The target is the nitrite-sensitive transcriptional repressor NsrR.

Target sequence: MRITSFTDYSLRTLMYLANLPADQLSSIKEVSTFYNISQNHMSKVIAQLAKCGYIHTIKGKGGGISLAISPDKIRIGRVIQQLEKKLDGVDCLSSNCPLQPGCKLKIALIKAVESYITTLNEYTLADFVENNEDISYLLQLDPT

Starting nanobody binder, numbered sequentially along the chain: EVQLVESGGGLVQAGGSLRLSCVASGIDSGLDVMAWYRQPPGNERDWVATISDRGTFYADSVKGRFTVSRDNAKNTLYLQMNSLEPEDTATYYCWDIEYGIWGQGTLVTVSS

In silico complex, binder last:
């Protein structure tokens, strides 16, 4: 099971912001420069994180980005679950899958995904602030 | 088991106000990070507001008109919606980030 590169950069962005003082703003340029990623790609990551309520953006001169939620309140499994809409093990809802409610294979795959998310929810963003690369390394993320 | 139930939706004239409630059951320690989302007809669910330990935060489209609050003694999240516009018509959902659960939603219809 593998998360997308979009989710990897989203987690990295959250880790970057978590290492800043609580009232310090950053920018798309600063984060994209730190991770060596295009500003266009980072802009999309920032937009999605704001739509999920994890970051606060301030437009205009003197503006920037910051965490809207303290790192100890951001659970890793929750972030992945919100960003990865296709993390259900089978794509029954969007593809007219023949697997019916009560199918043993479908039930087993759902339980496996729940266990994956439950395990990651034992960790908060704060648990990884001192080790910024741990999440990406452990997840063996696909660079796209 | 944790459950969220939204209420307070209905039909309101443009310029009017509504107060939505979201009652959480199955929580012993009170509410923590909570949010409101809305799903306009035929569209995706959009973030509206968050209340966290760092304060309250709002989507640009609702700033100055909507206020999120909570009463942890009642395990209840509120959304005060003022100066409603037809574009605010949506099903409103509360979200508990820690438990990763949604409520069933409450429909708000704003007529011109």
């Amino acid at each position: 099971m593998r998360i997308t590169s979009f989710t990897d950069y989203s987690l990295r962005t959250l880790m970057y912001l978590a290492n800043l003082p609580a009232d310090q703003l950053s920018s798309i340029k600063e984060v994209s420069t730190f991770y060596n990623i295009s500003q266009n790609h980072m802009s999309k990551v920032i937009a999605q994180l704001a739509k999920c309520g994890y970051i606060h953006t301030i437009k205009g001169k003197g503006g920037g980005i910051s965490l809207a939620i303290s790192p100890d309140k951001i659970r890793i499994g929750r972030v992945i679950q919100q960003l990865e809409k296709k993390l259900d093990g089978v794509d029954c809802l969007s593809s007219n899958c023949p697997l019916q409610p009560g199918c043993k294979l479908k039930i087993a795959l759902i339980k496996a995904v729940e266990s994956y998310i439950t395990t990651l929810n034992e960790y908060t963003l704060a648990d990884f602030v001192e080790n910024n690369e741990d999440i990406s390394y452990l997840l063996q993320l696909d660079p796209t | 088991e944790v459950q969220l139930v939204e209420s307070g939706g209905g039909l309101v004239q443009a310029g009017g106000s509504l107060r939505l409630s979201c009652v959480a059951s199955g929580i012993d320690s009170g509410l923590d990070v909570m949010a409101w989302y809305r799903q306009p007809p035929g569209n995706e669910r959009d973030w509206v507001a968050t209340i966290s330990d760092r304060g309250t935060f709002y989507a640009d489209s609702v700033k100055g008109r909507f206020t999120v609050s909570r009463d942890n003694a009642k395990n209840t999240l509120y959304l005060q919606m003022n100066s409603l516009e037809p574009e605010d018509t949506a099903t409103y959902y509360c979200w508990d980030i820690e438990y990763g659960i949604w409520g069933q939603g409450t429909l708000v219809t704003v007529s011109s």

All structures and binding outcomes described here are computed predictions, not measurements.

The first design combines Ser52Thr and Phe57Tyr in the binder's CDR2 loop. Ser52 hydrogen-bonds to the backbone of target Ala68 and rests against target Ile69, while Phe57 lies against target His56 and Ala68. Given these substitutions, predicted binding drops sharply, and the starting sequence remains the working design. No reliable complex emerges, and the loss cannot be assigned to either substitution from this design alone.

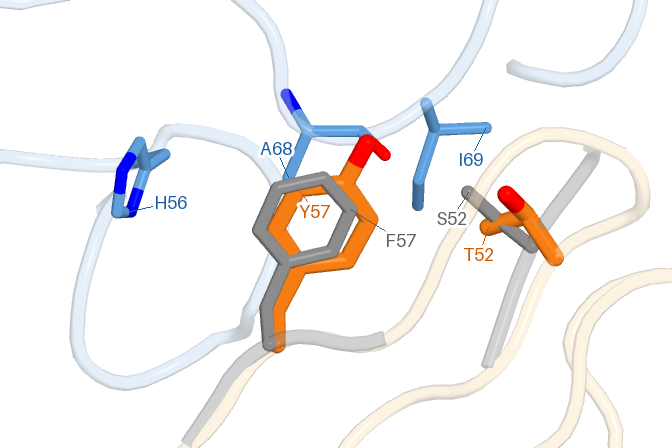
Ser52Thr and Phe57Tyr are overlaid on the earlier pose, with old side chains in gray, new ones in orange, and target His56, Ala68 and Ile69 in blue. In every panel, a dashed line is a polar contact in that particular model; the text counts only contacts that most of the models share.

Gly100Asp replaces a CDR3 glycine that only grazes target Arg78. Following this substitution, the binder is expected to bind less tightly, so glycine stays. The aspartate forms a salt bridge with Arg78, but binder Asp32 and Ser52 lose their packing against target Lys73 and Ile69, respectively, and binder Asp53 loses its hydrogen bond to the target Ser70 backbone. The new charge pair may pull the binder away from contacts that matter more.

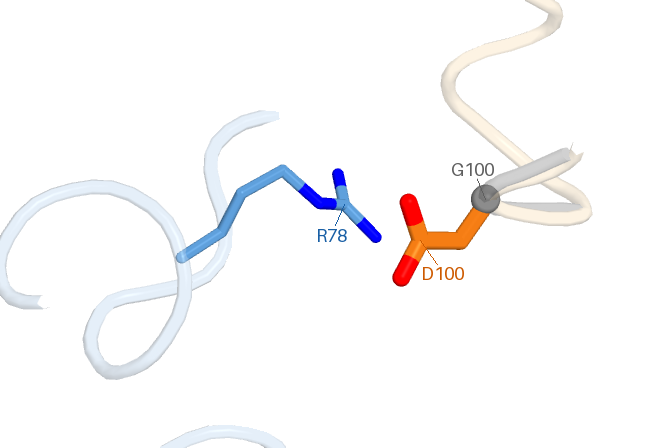
Gly100Asp is shown beside target Arg78, with the old binder overlaid on the new pose.

Arg54Tyr alters a CDR2 residue that lies along target Ala68, Ile69 and Ser70 and hydrogen-bonds to Ser70 and the target Leu67 backbone. Its predicted effect on binding is strongly unfavorable, and it is set aside. The binder has no well-defined placement, possibly because a rigid ring cannot reproduce the reach and hydrogen bonding of arginine.

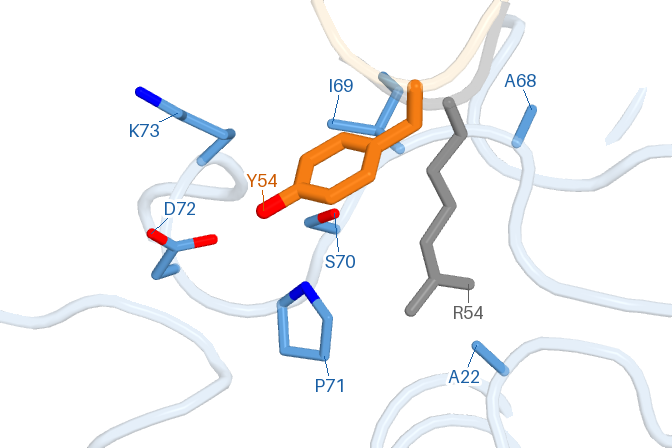
Arg54Tyr is overlaid on the earlier pose near target Ala68, Ile69 and Ser70.

Asp32Val, in CDR1, replaces a residue that packs against target Lys73 and forms a salt bridge with it. Modelled binding stays about level, and the working design keeps aspartate. Valine still touches Lys73 without the charge pairing, which suggests that this salt bridge contributes little, as is common for charges exposed to water.

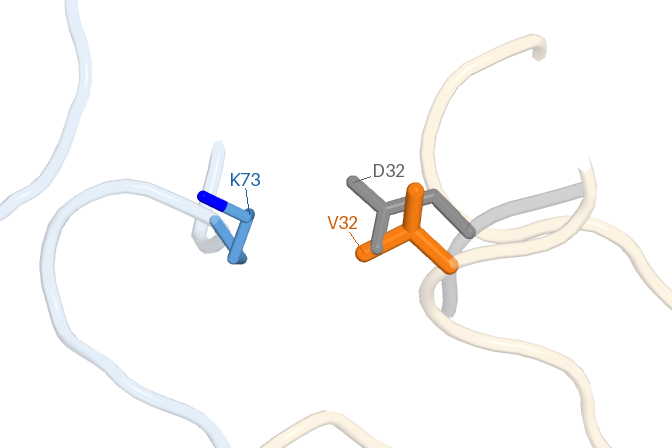
Asp32Val is shown next to target Lys73.

Ser52Tyr and Arg54Gln together change the binder residues that hydrogen-bond to the target backbone at Ala68 and Leu67. With both in place, the binder is predicted to bind far less tightly, and neither is kept. There is no dependable pose to inspect. Added bulk at position 52 or a shorter, uncharged side chain at 54 could each be responsible.

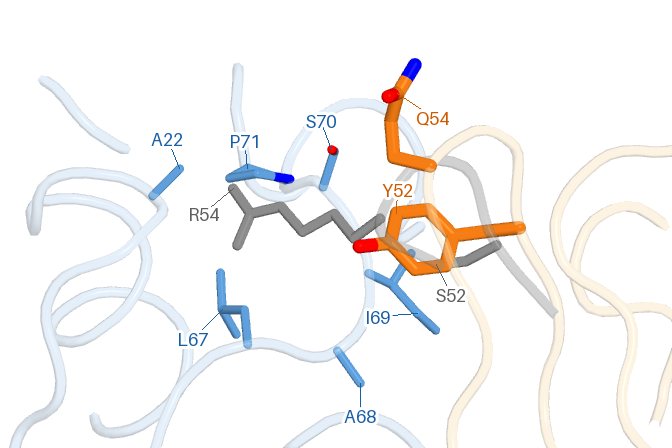
Ser52Tyr and Arg54Gln are overlaid on the earlier pose along target Leu67 to Pro71.

Phe57Thr exchanges the binder ring that covers target His56 and Ala68 for a small polar side chain. The computed effect is strongly unfavorable, so phenylalanine is retained. The complex is no longer predicted with confidence, and threonine is probably too short to cover the same surface.

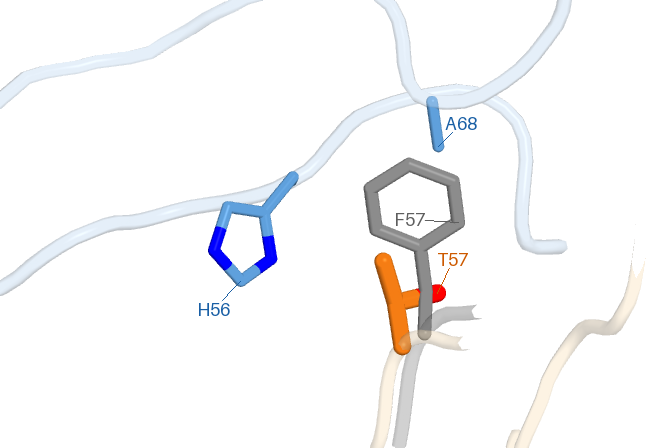
Phe57Thr is shown with target His56 and Ala68.

Asp53Glu lengthens a CDR2 residue that hydrogen-bonds to the side chain and backbone of target Ser70, touches target Lys73 and sits near the like charge of target Asp72. Predicted binding drops, and the working design is unchanged. Glutamate packs against Ser70, still bonds to its side chain and remains near Asp72, but gives up the backbone bond and the Lys73 contact. Elsewhere, binder Ser52 loses its packing against target Ile69, and binder Arg54 and Ile97 lose hydrogen bonds to target Ser70 and Arg78, respectively. The extra methylene appears to push the loop out of register.

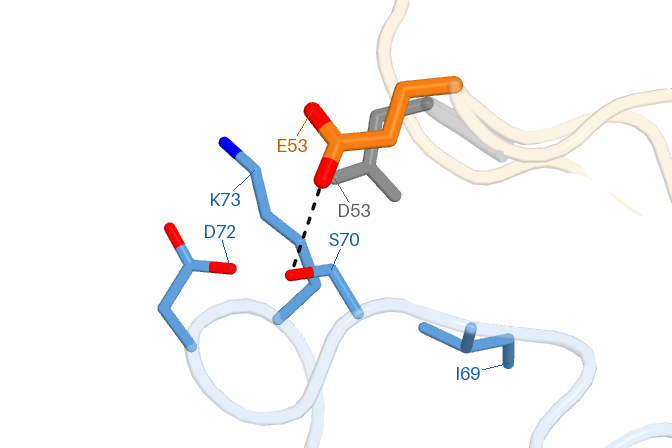
Asp53Glu is shown among target Ile69, Ser70, Asp72 and Lys73.

Ser52Thr, now alone, adds a methyl group to the binder serine that meets target Ala68 and Ile69. This binder is expected to bind far less tightly, and serine stays. No credible pose is found, suggesting that the site has little room for branching. This substitution could account for the result of the first design, which leaves the effect of Phe57Tyr unknown.

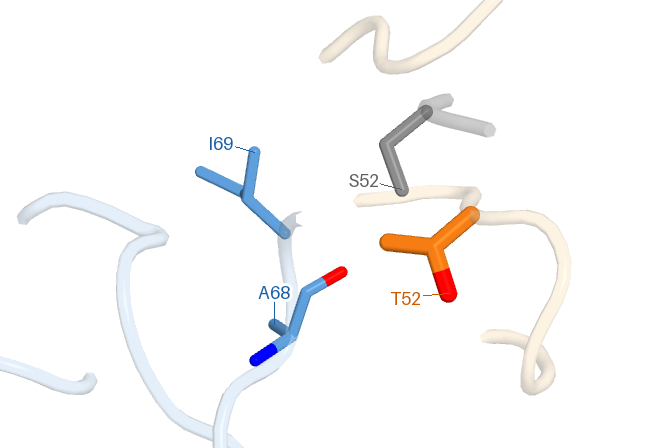
Ser52Thr is shown beside target Ala68 and Ile69.

Ser52Trp puts a large aromatic group in place of the same hydroxyl, the partner of the target Ala68 backbone. The prediction is strongly unfavorable, and the design is discarded. The binder cannot be placed reliably, consistent with a close approach to the target backbone that leaves no space for an indole.

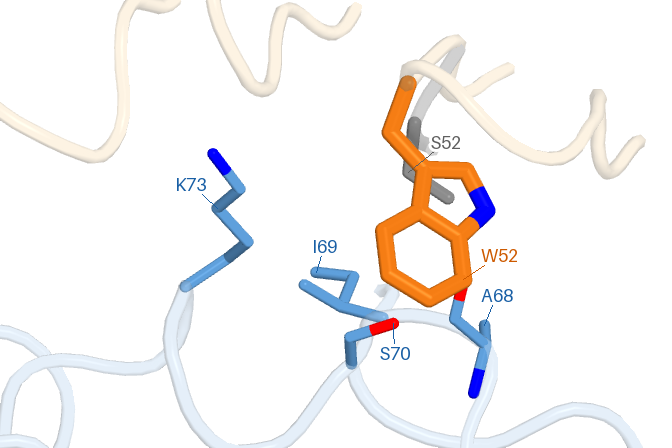
Ser52Trp is overlaid on the earlier pose near target Ala68, Ile69, Ser70 and Lys73.

Asp53Gly removes the binder side chain that engages target Ser70 and Lys73 and lies near target Asp72. Modelled binding falls steeply, so aspartate is kept. No trustworthy complex results. Any relief from charge repulsion seems to be outweighed by lost hydrogen bonding or a more flexible loop.

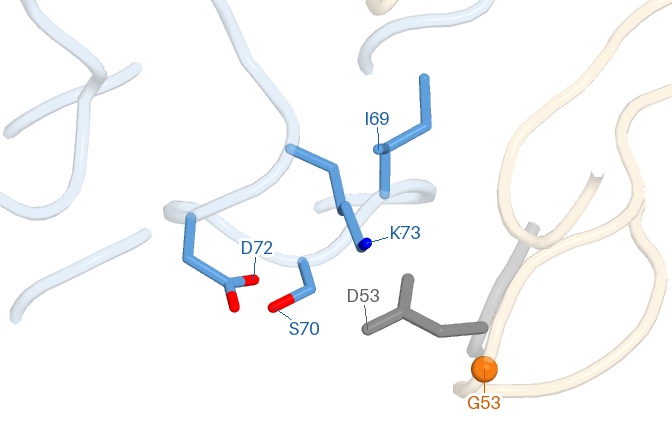
Asp53Gly is shown with target Ile69, Ser70, Asp72 and Lys73.

Arg54Lys is paired with Glu98Lys. Binder Arg54 runs along target Leu67 to Ser70, while Glu98, in CDR3, hydrogen-bonds to target Arg78 through its own backbone. Following these substitutions, the binder is predicted to bind far less tightly, and both are dropped. Without a reliable pose, the cause is uncertain. Lysine may not replace the hydrogen bonds of arginine at 54, or a positive charge at 98 may be repelled by Arg78.

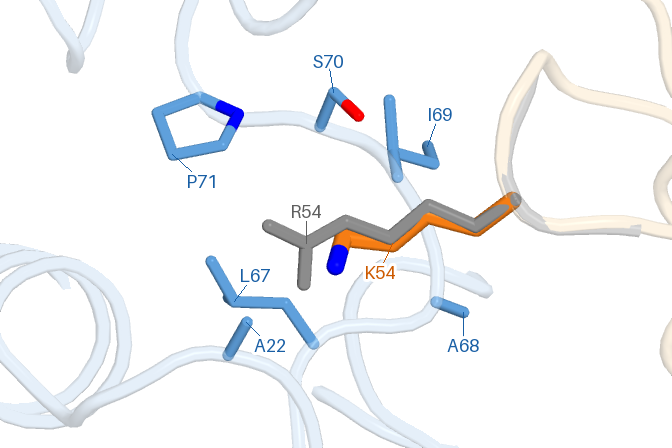
Arg54Lys is shown near target Ala22 and Leu67 to Pro71.

Ser52Tyr is next combined with Tyr99Val. Binder Ser52 contacts target Ala68 and Ile69, and the backbone of binder Tyr99 hydrogen-bonds to target Arg78. The computed effect is strongly unfavorable, and the working design stands. As in every design that replaces Ser52, no clear binding mode emerges, so little can be concluded about Tyr99Val.

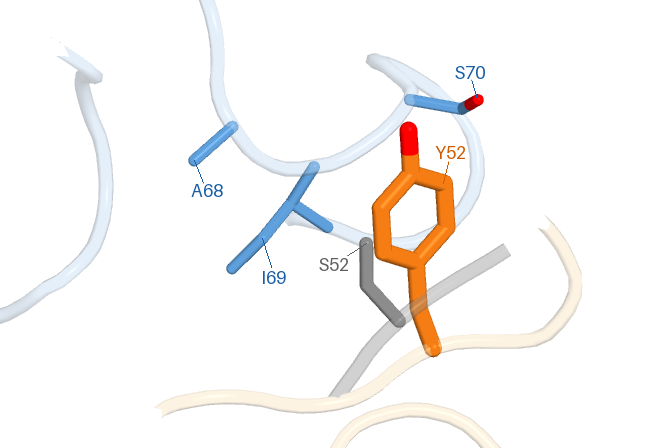
Ser52Tyr is overlaid on the earlier pose beside target Ala68, Ile69 and Ser70.

Tyr58Pro and Glu98Tyr change a CDR2 residue with no persistent target contact and the CDR3 residue whose backbone bonds to target Arg78. Predicted binding rises, and both substitutions enter the working design. Tyr98 keeps the backbone bond and adds packing against target Arg75, while Pro58 makes no lasting contact. An aromatic ring against arginine is a plausible source of the gain, but proline may also shape the binder backbone, and the two effects are not separated.

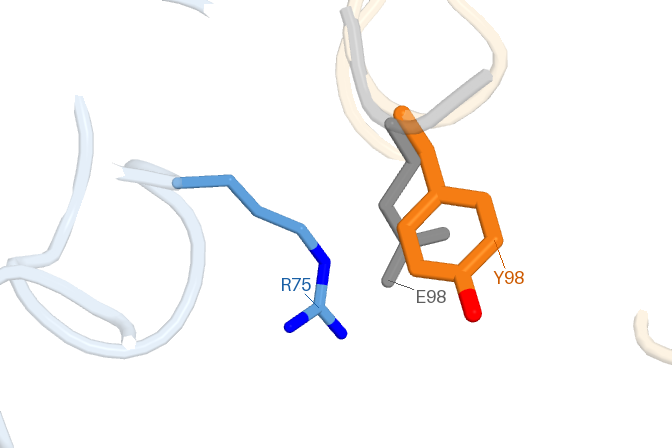
Glu98Tyr is shown next to target Arg75.

Val33Pro alters a CDR1 residue that rests against target Ile69 and Lys73. The resulting binder is expected to bind more tightly and becomes the working design. Proline keeps both contacts, and binder Ile97 and Tyr98 now reach target Ile69 and Lys73, respectively. Binder Asp32 loses its packing and salt bridge with Lys73, and binder Asp53 loses its bond to the target Ser70 backbone. Proline may stiffen CDR1 in a way that lets CDR3 pack more closely, outweighing those losses.

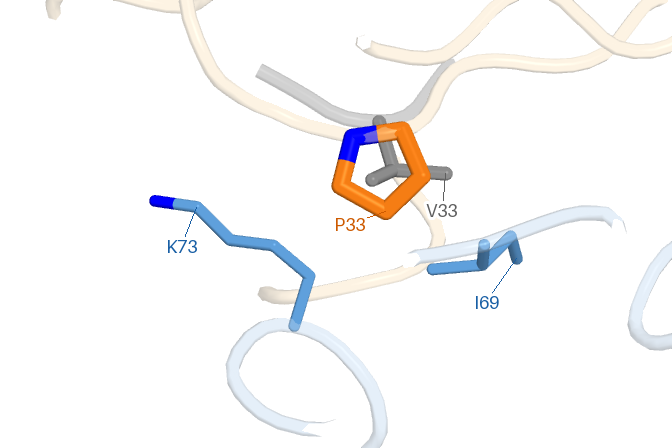
Val33Pro is shown with target Ile69 and Lys73.

Ile97Tyr replaces a CDR3 side chain that touches target Tyr54 and Ile69. Its predicted effect on binding is favorable, and it is carried forward. Tyrosine preserves that packing and adds a hydrogen bond to the backbone of target Cys52. Binder Tyr37 trades a hydrogen bond to the target Lys51 backbone for one to target Gln82, and binder Trp47 and Thr50 gain contacts with target Cys52 and Ile69, respectively. The ring probably suits the nonpolar surface while extending a hydroxyl to the backbone beyond it.

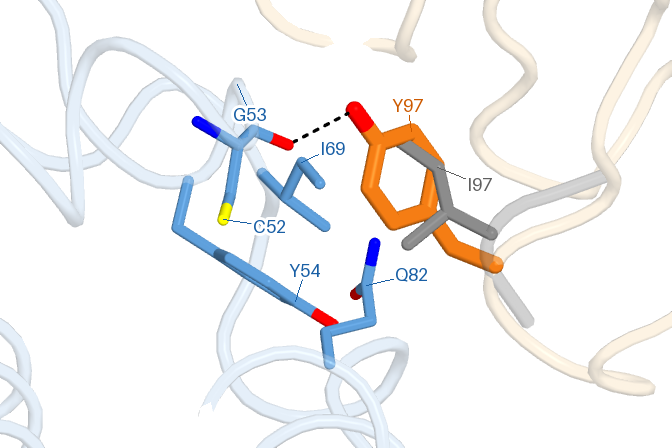
Ile97Tyr is shown among target Cys52, Gly53, Tyr54, Ile69 and Gln82.

The best design overall carries Val33Pro, Tyr58Pro, Ile97Tyr and Glu98Tyr. It is predicted to bind far better than the starting design, and its interface is modelled with confidence.

Final sequence: EVQLVESGGGLVQAGGSLRLSCVASGIDSGLDPMAWYRQPPGNERDWVATISDRGTFPADSVKGRFTVSRDNAKNTLYLQMNSLEPEDTATYYCWDYYYGIWGQGTLVTVSS

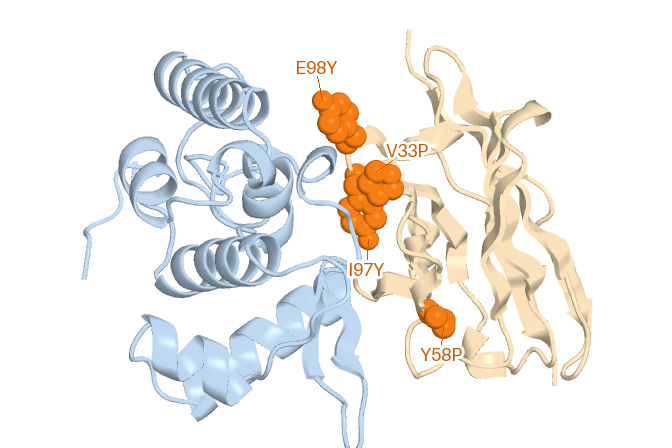
The final complex is shown with the target in pale blue, the binder in pale orange and the substituted side chains as orange spheres.

The predictions favor a binder whose CDR2 closely fits target Leu67 to Ser70. This means a small, unbranched hydroxyl at Ser52, a short hydrogen-bond acceptor at Asp53 and a long donor at Arg54, with the ring of Phe57 over target His56 and Ala68. Every design that alters these positions fares worse. The changes to avoid are added bulk at 52, lengthening or removing the side chain at 53, a ring at 54 and a small polar residue at 57.

The predicted gains come from around that core. Proline is favored at binder position 33, against target Ile69 and Lys73, and tyrosine at 97, where it combines packing with a hydrogen bond to the target backbone. Binder Tyr98 lies against target Lys73 and Arg75, although its benefit is seen only together with Pro58. The backbone of binder residues 98 and 99 holds target Arg78, while binder Tyr37, Trp47 and Trp95 cover target Lys51 to Gly53 and Gln82, and binder Asp60 pairs with target Lys59. Those four binder residues are not varied here. Charge pairing alone is a poor guide, since the salt bridge at binder Asp32 appears dispensable and a new one at position 100 comes with weaker predicted binding. The predictions instead favor close packing and added hydrogen bonds that preserve the fit of CDR2.